Designing an antibody Fv against UPF0122 protein DCP51_01130

The target is UPF0122 protein DCP51_01130 from Bacillota: MDDKRAVICKLIDFYAGVLSTRQREVLELYYYEDFSLAEIAENLGITRQGVRDNIKHGEEALFDFEDKLGLIKKNVFISETAHRIIELTDNEKIKELASEIIVSCS

The starting Fv, numbered sequentially along each chain, is: VH: DVQLVESGGGLVQPGGSRKLSCAASGFTFEFAEMHWVRQAPEMGLEWVAYISLDGEEKYYGDTVKGRFTISRDNPKNTLFLQMTSLRSEDTAMYYCARDQPRMVEFGWGFQYWGQGTSVTVSS VL: NIMLTQSPSSLAVSAGERVTMSCKSTQSLLNEDLDADDLAWYQQKPGQSPKLLIYWASSRDSGVPDRFTGSGSGTDFTLTINSVQPEDLAVYYCHQSYNGSTFGGGTKLEIK

None of these binders has been made or tested; all structures and binding effects are computed predictions.

Trial 1 combines heavy-chain L53G and R102G with light-chain D33T. Within the binder, these changes decrease its predicted affinity for the target. Heavy-chain Leu53 rests against target Lys4, and heavy-chain Arg102 makes a backbone hydrogen bond to the same lysine; the glycines do neither. Light-chain position 33 stays at the fringe, and the pose shifts. Lost packing and a floppier backbone are plausible costs, but no single mutation can be blamed.

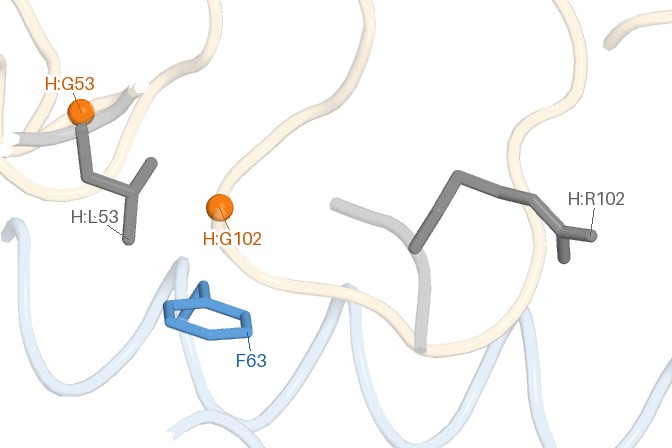
Heavy-chain R102G and L53G with target Phe63, the old binder laid onto the new pose, showing old side chains in gray, new ones in orange and target residues in blue. Throughout, dashed lines are the polar contacts of just the one model drawn; only those that persist from model to model count as bonds in the text.

Trial 2 tries light-chain A36L. Here's the takeaway: predicted binding holds steady. Leucine lies against target Arg52 just as alanine does, while light-chain Trp56 loses its packing on that arginine. The extra bulk seems to buy nothing, and the starting design remains the incumbent, the best design so far.

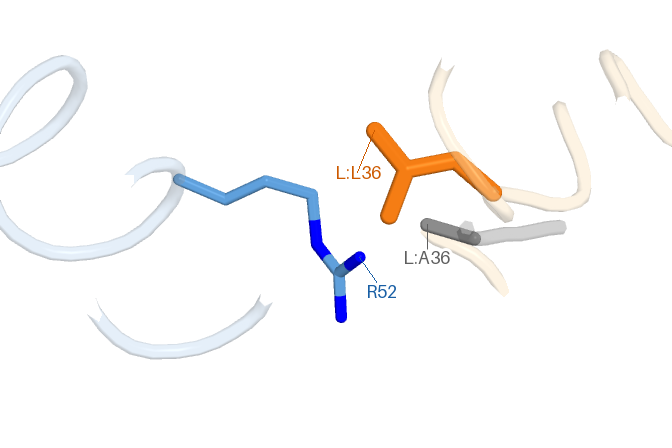
Light-chain A36L beside target Arg52.

Trial 3 makes light-chain L34R, and predicted binding worsens. Arginine keeps the leucine's packing against target Leu37 and its backbone hydrogen bond to target Arg52, but the pose shifts. The local contacts don't explain the decline, though a positive charge may be unwelcome so near Arg52.

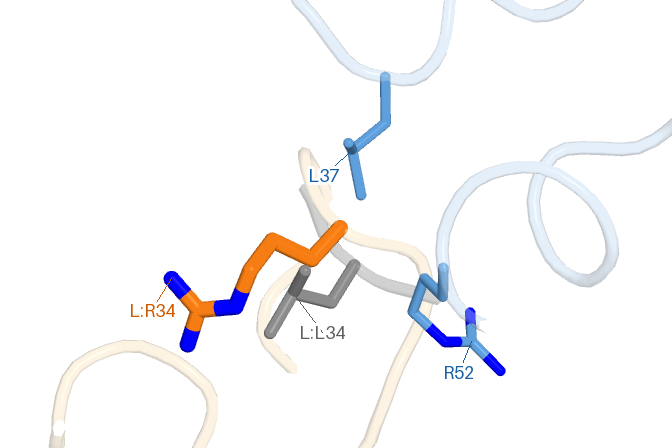
Light-chain L34R with target Leu37 and Arg52.

Trial 4 pairs heavy-chain F31I and D54E. In summary, it is a predicted setback. Heavy-chain Phe31 spreads across target Val7, Phe63, Glu66 and Ile72, whereas isoleucine reaches only Val7 and Phe63. D54E removes a like-charge encounter with target Asp3, but heavy-chain Glu56 then comes close to that same residue. The largely hydrophobic patch probably prefers a broad aromatic ring, although the mutations are not tried separately.

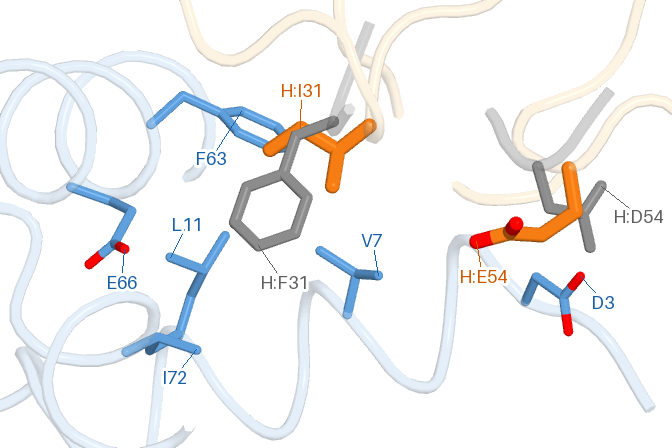
Heavy-chain F31I and D54E with target Asp3, Val7, Leu11, Phe63, Glu66 and Ile72.

Trial 5 introduces heavy-chain F27L. The change does not appreciably alter predicted affinity. Both side chains only graze target Asp67. Heavy-chain Arg98 gains a salt bridge to that aspartate, while backbone hydrogen bonds to target Lys4 and Arg48 disappear, perhaps an even trade. The mutation is not kept.

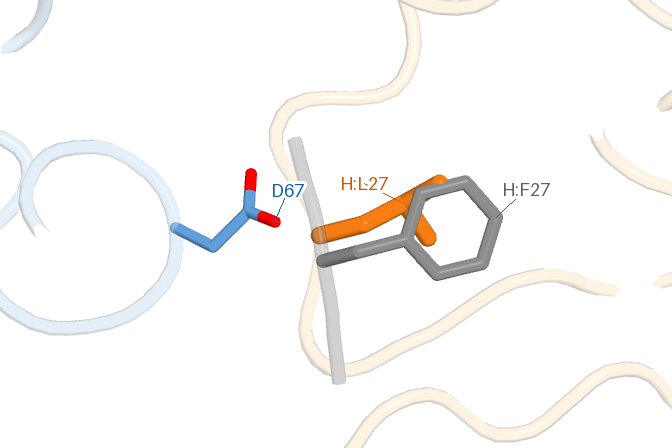
Heavy-chain F27L beside target Asp67.

Trial 6 tries light-chain L34K. The takeaway is that predicted binding deteriorates. Lysine only brushes target Leu37 and Arg52, giving up the leucine's packing and backbone hydrogen bond. Arginine and lysine have now each lost here on their own, which suggests that a hydrophobic side chain suits this spot better than a positive one.

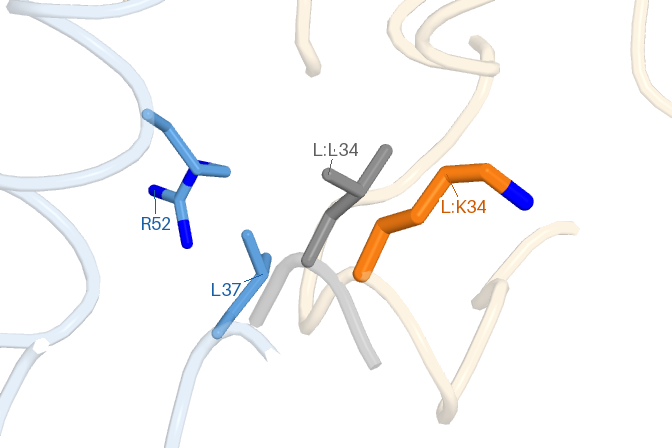
Light-chain L34K with target Leu37 and Arg52.

Trial 7 combines light-chain E32N and D35S. Predicted binding with the pair holds. Asn32 loses the glutamate's backbone hydrogen bond to target Arg48, but Ser35 forms its own hydrogen bond to that arginine and retains the backbone bond to target Arg52. One polar contact may be standing in for another. The incumbent is unchanged.

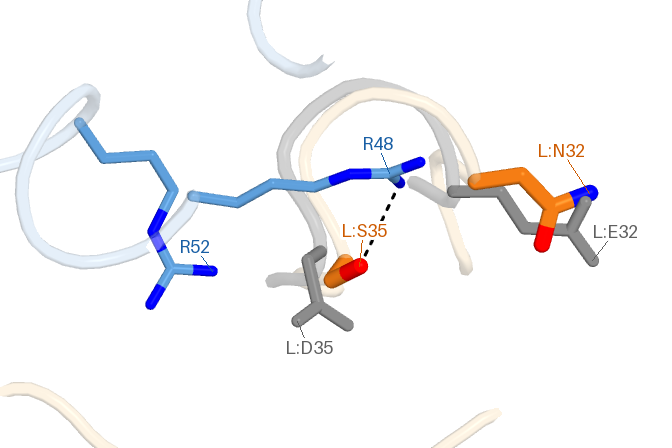
Light-chain D35S and E32N with target Arg48 and Arg52.

Trial 8 brings together heavy-chain E105D and light-chain D33K and S101A. In summary, the predicted change is neutral, and the set is not adopted. Neither heavy-chain position 105 nor light-chain position 101 has a steady target contact before or after. Light-chain Lys33, replacing a peripheral aspartate, leans on target Tyr30 but also brings its positive charge near target Arg5, so repulsion may offset the packing.

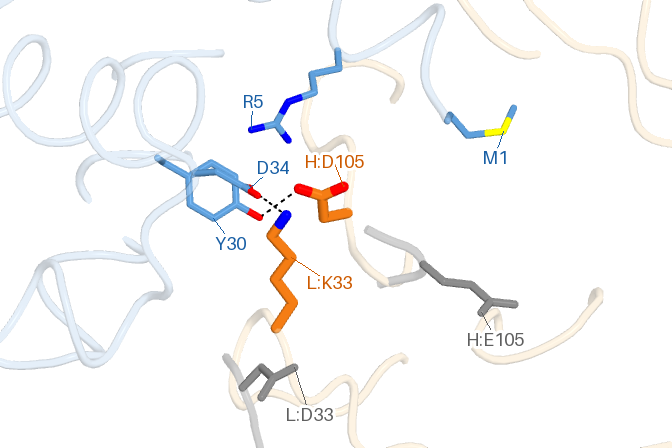
Light-chain D33K and heavy-chain E105D with target Met1, Arg5, Tyr30 and Asp34.

Trial 9 takes heavy-chain E105D alone. The change increases the binder's predicted affinity, and this design becomes the incumbent. Neither acid touches the target consistently, so the benefit appears indirect. Heavy-chain Met103 gives up packing on target Tyr31 and gains a backbone hydrogen bond to target Glu59, while heavy-chain Val104 settles against target Arg5 and Tyr31. Shortening the side chain by a methylene may let CDR-H3 sit differently. The light-chain mutations in trial 8 apparently mask this gain.

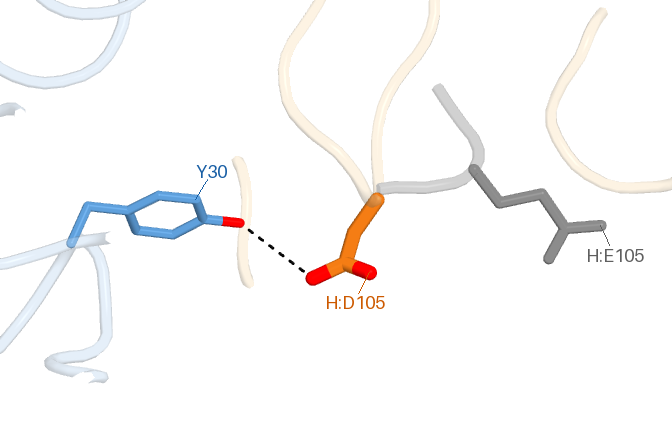
Heavy-chain E105D with target Tyr30, the old binder laid onto the new pose.

Trial 10 adds heavy-chain P101L and light-chain D35K to the new incumbent. Here's the takeaway: predicted binding deteriorates sharply. Leucine extends the proline's contact with target Phe63 to Lys4 and Ile8. Light-chain Asp35, however, forms a salt bridge with target Arg48 in the incumbent, and lysine breaks it while still lying against the arginine. Charge reversal is a likely cost, and removing proline may also loosen the loop; the trial cannot separate them.

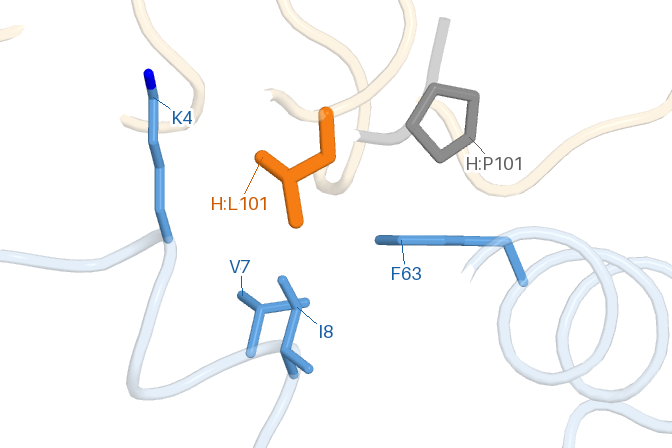
Heavy-chain P101L with target Lys4, Val7, Ile8 and Phe63.

Trial 11 makes light-chain N99D, and predicted binding holds. This CDR-L3 position has no lasting contact with the target as either amide or acid, so the new charge presumably has little to act on. The incumbent keeps its asparagine.

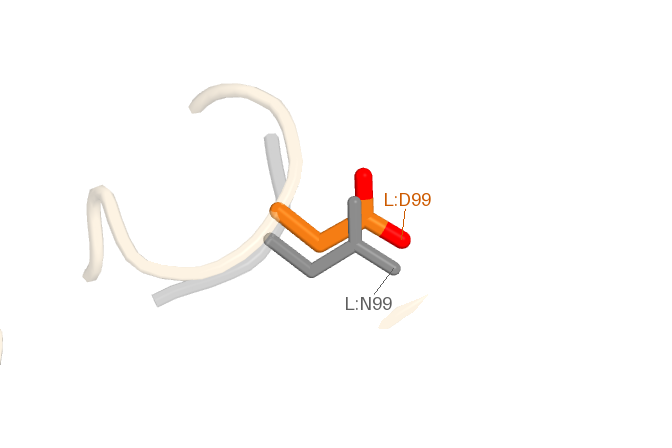
Light-chain N99D, with no target residue close enough to draw.

Trial 12 combines heavy-chain R102P and G109T with light-chain D33E. In summary, it is a predicted improvement, and all three are carried forward. The incumbent's heavy-chain Arg102 sits near the likewise positive target Lys4; proline removes that charge and rests against target Lys56. Heavy-chain Val104 leaves target Arg5, packs against target Ile8 and Glu59, and takes over the backbone hydrogen bond to Glu59. Heavy-chain position 109 still has no steady contact, and light-chain position 33 still only skims target Leu37. Less repulsion and a stiffer loop could explain the gain, but the proline is not tried alone.

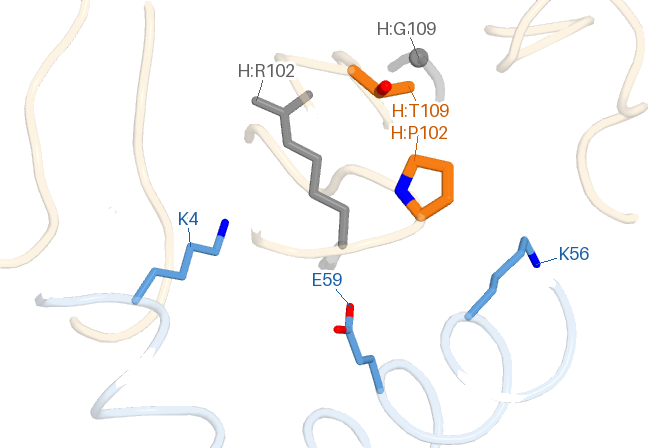
Heavy-chain R102P and G109T with target Lys4, Lys56 and Glu59.

Trial 13 pairs heavy-chain E56S and D105F. These changes leave predicted affinity about the same, and neither is kept. Heavy-chain position 56 stays off the target. Heavy-chain Asp105 by now makes a salt bridge to target Arg5 and both hydrogen bonds and packs with target Tyr30, whereas phenylalanine merely grazes target Met1. New packing elsewhere, including heavy-chain Val104 on Tyr30, may compensate.

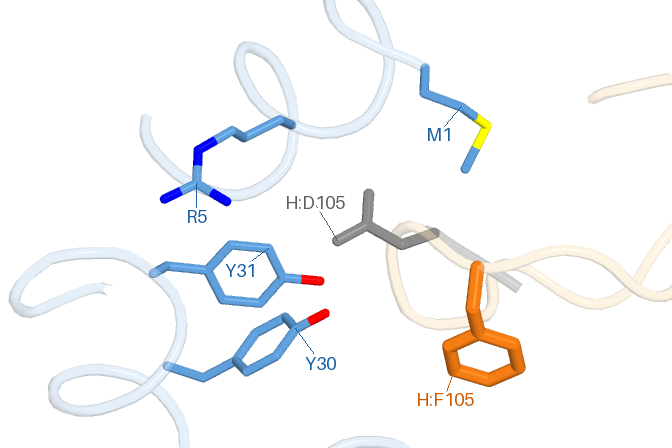
Heavy-chain D105F with target Met1, Arg5, Tyr30 and Tyr31.

Trial 14 tries heavy-chain F27Y with light-chain L30F. The takeaway is that predicted binding improves, and both join the incumbent. Tyrosine packs against target Asp67, which phenylalanine hardly reaches. Next door, heavy-chain Thr28 exchanges its hydrogen bonding with Asp67 for a bond to target Glu66 and packing on target Glu66 and Lys73. Light-chain position 30 has no steady contact either way. A hydroxyl-bearing ring may suit this acidic stretch of helix, though an indirect contribution from L30F remains possible.

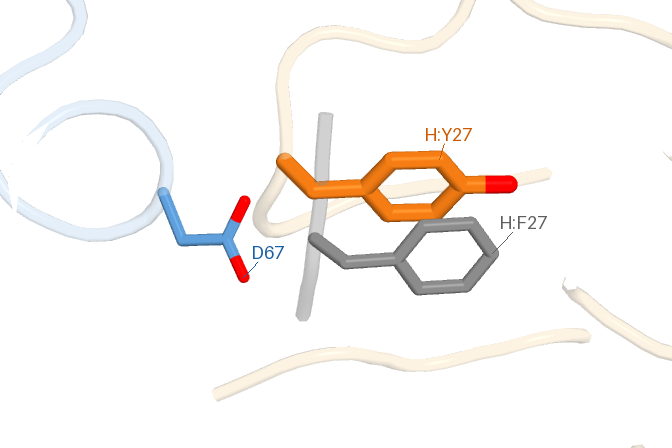
Heavy-chain F27Y beside target Asp67.

Trial 15 combines heavy-chain T28E and F29W with light-chain L34R. Predicted binding with this set worsens greatly. The variant cannot be placed reliably on the target, so its contacts are unknown. In the incumbent, heavy-chain Thr28 hydrogen bonds to target Glu66, heavy-chain Phe29 brushes target Lys73, and light-chain Leu34 lies against target Arg52. Glutamate might repel Glu66, tryptophan might crowd CDR-H1, and L34R has already lost on its own.

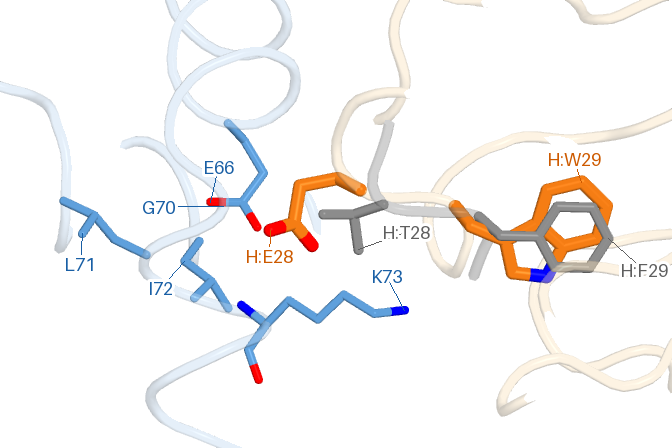
Heavy-chain T28E and F29W with target Glu66, Gly70, Leu71, Ile72 and Lys73, the variant laid onto the earlier design's pose.

The best design overall comes from trial 14 and is predicted to bind far better than the start. It carries heavy-chain F27Y, R102P, E105D and G109T, plus light-chain L30F and D33E: VH: DVQLVESGGGLVQPGGSRKLSCAASGYTFEFAEMHWVRQAPEMGLEWVAYISLDGEEKYYGDTVKGRFTISRDNPKNTLFLQMTSLRSEDTAMYYCARDQPPMVDFGWTFQYWGQGTSVTVSS VL: NIMLTQSPSSLAVSAGERVTMSCKSTQSLFNEELDADDLAWYQQKPGQSPKLLIYWASSRDSGVPDRFTGSGSGTDFTLTINSVQPEDLAVYYCHQSYNGSTFGGGTKLEIK

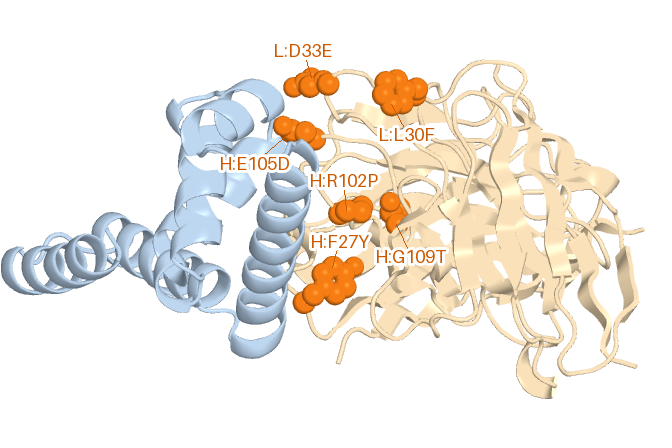
The final complex, with the target in pale blue, the binder in pale orange and side chains that differ from the start as orange spheres.

The predictions favor a binder whose CDR-H3 lays nonpolar side chains against the target's helices. Heavy-chain Pro102 meets target Lys56, and heavy-chain Met103 covers target Tyr30, Leu37, Arg52 and Ile55. Heavy-chain Val104 sits among target Ile8, Tyr31 and Phe63, with backbone hydrogen bonds to target Lys4 and Glu59. At heavy-chain position 105, aspartate is favored over glutamate, although its eventual salt bridge seems replaceable.

In CDR-H1, they favor aromatic rings at positions 27 and 31, with tyrosine against target Asp67 and phenylalanine against target Val7, Leu11 and Ile72, and a small polar residue at position 28 beside target Glu66. Heavy-chain Glu30, Glu33 and Arg98, none of them varied, supply opposite charges for target Lys73, Lys4 and Asp67, respectively.

The light chain faces a basic surface formed by target Arg48, Arg52 and Lys56. Here the modelled interface uses light-chain Tyr55 and Trp56 for aromatic packing, leucine at position 34, and aspartate at position 35, where serine is tolerated alongside E32N. The clearest thing to avoid is positive charge at light-chain position 34, and probably at 35. On the weaker evidence of combined mutations, the predictions also discourage glycines at heavy-chain positions 53 and 102, shrinking heavy-chain Phe31, and adding negative charge and bulk at heavy-chain positions 28 and 29.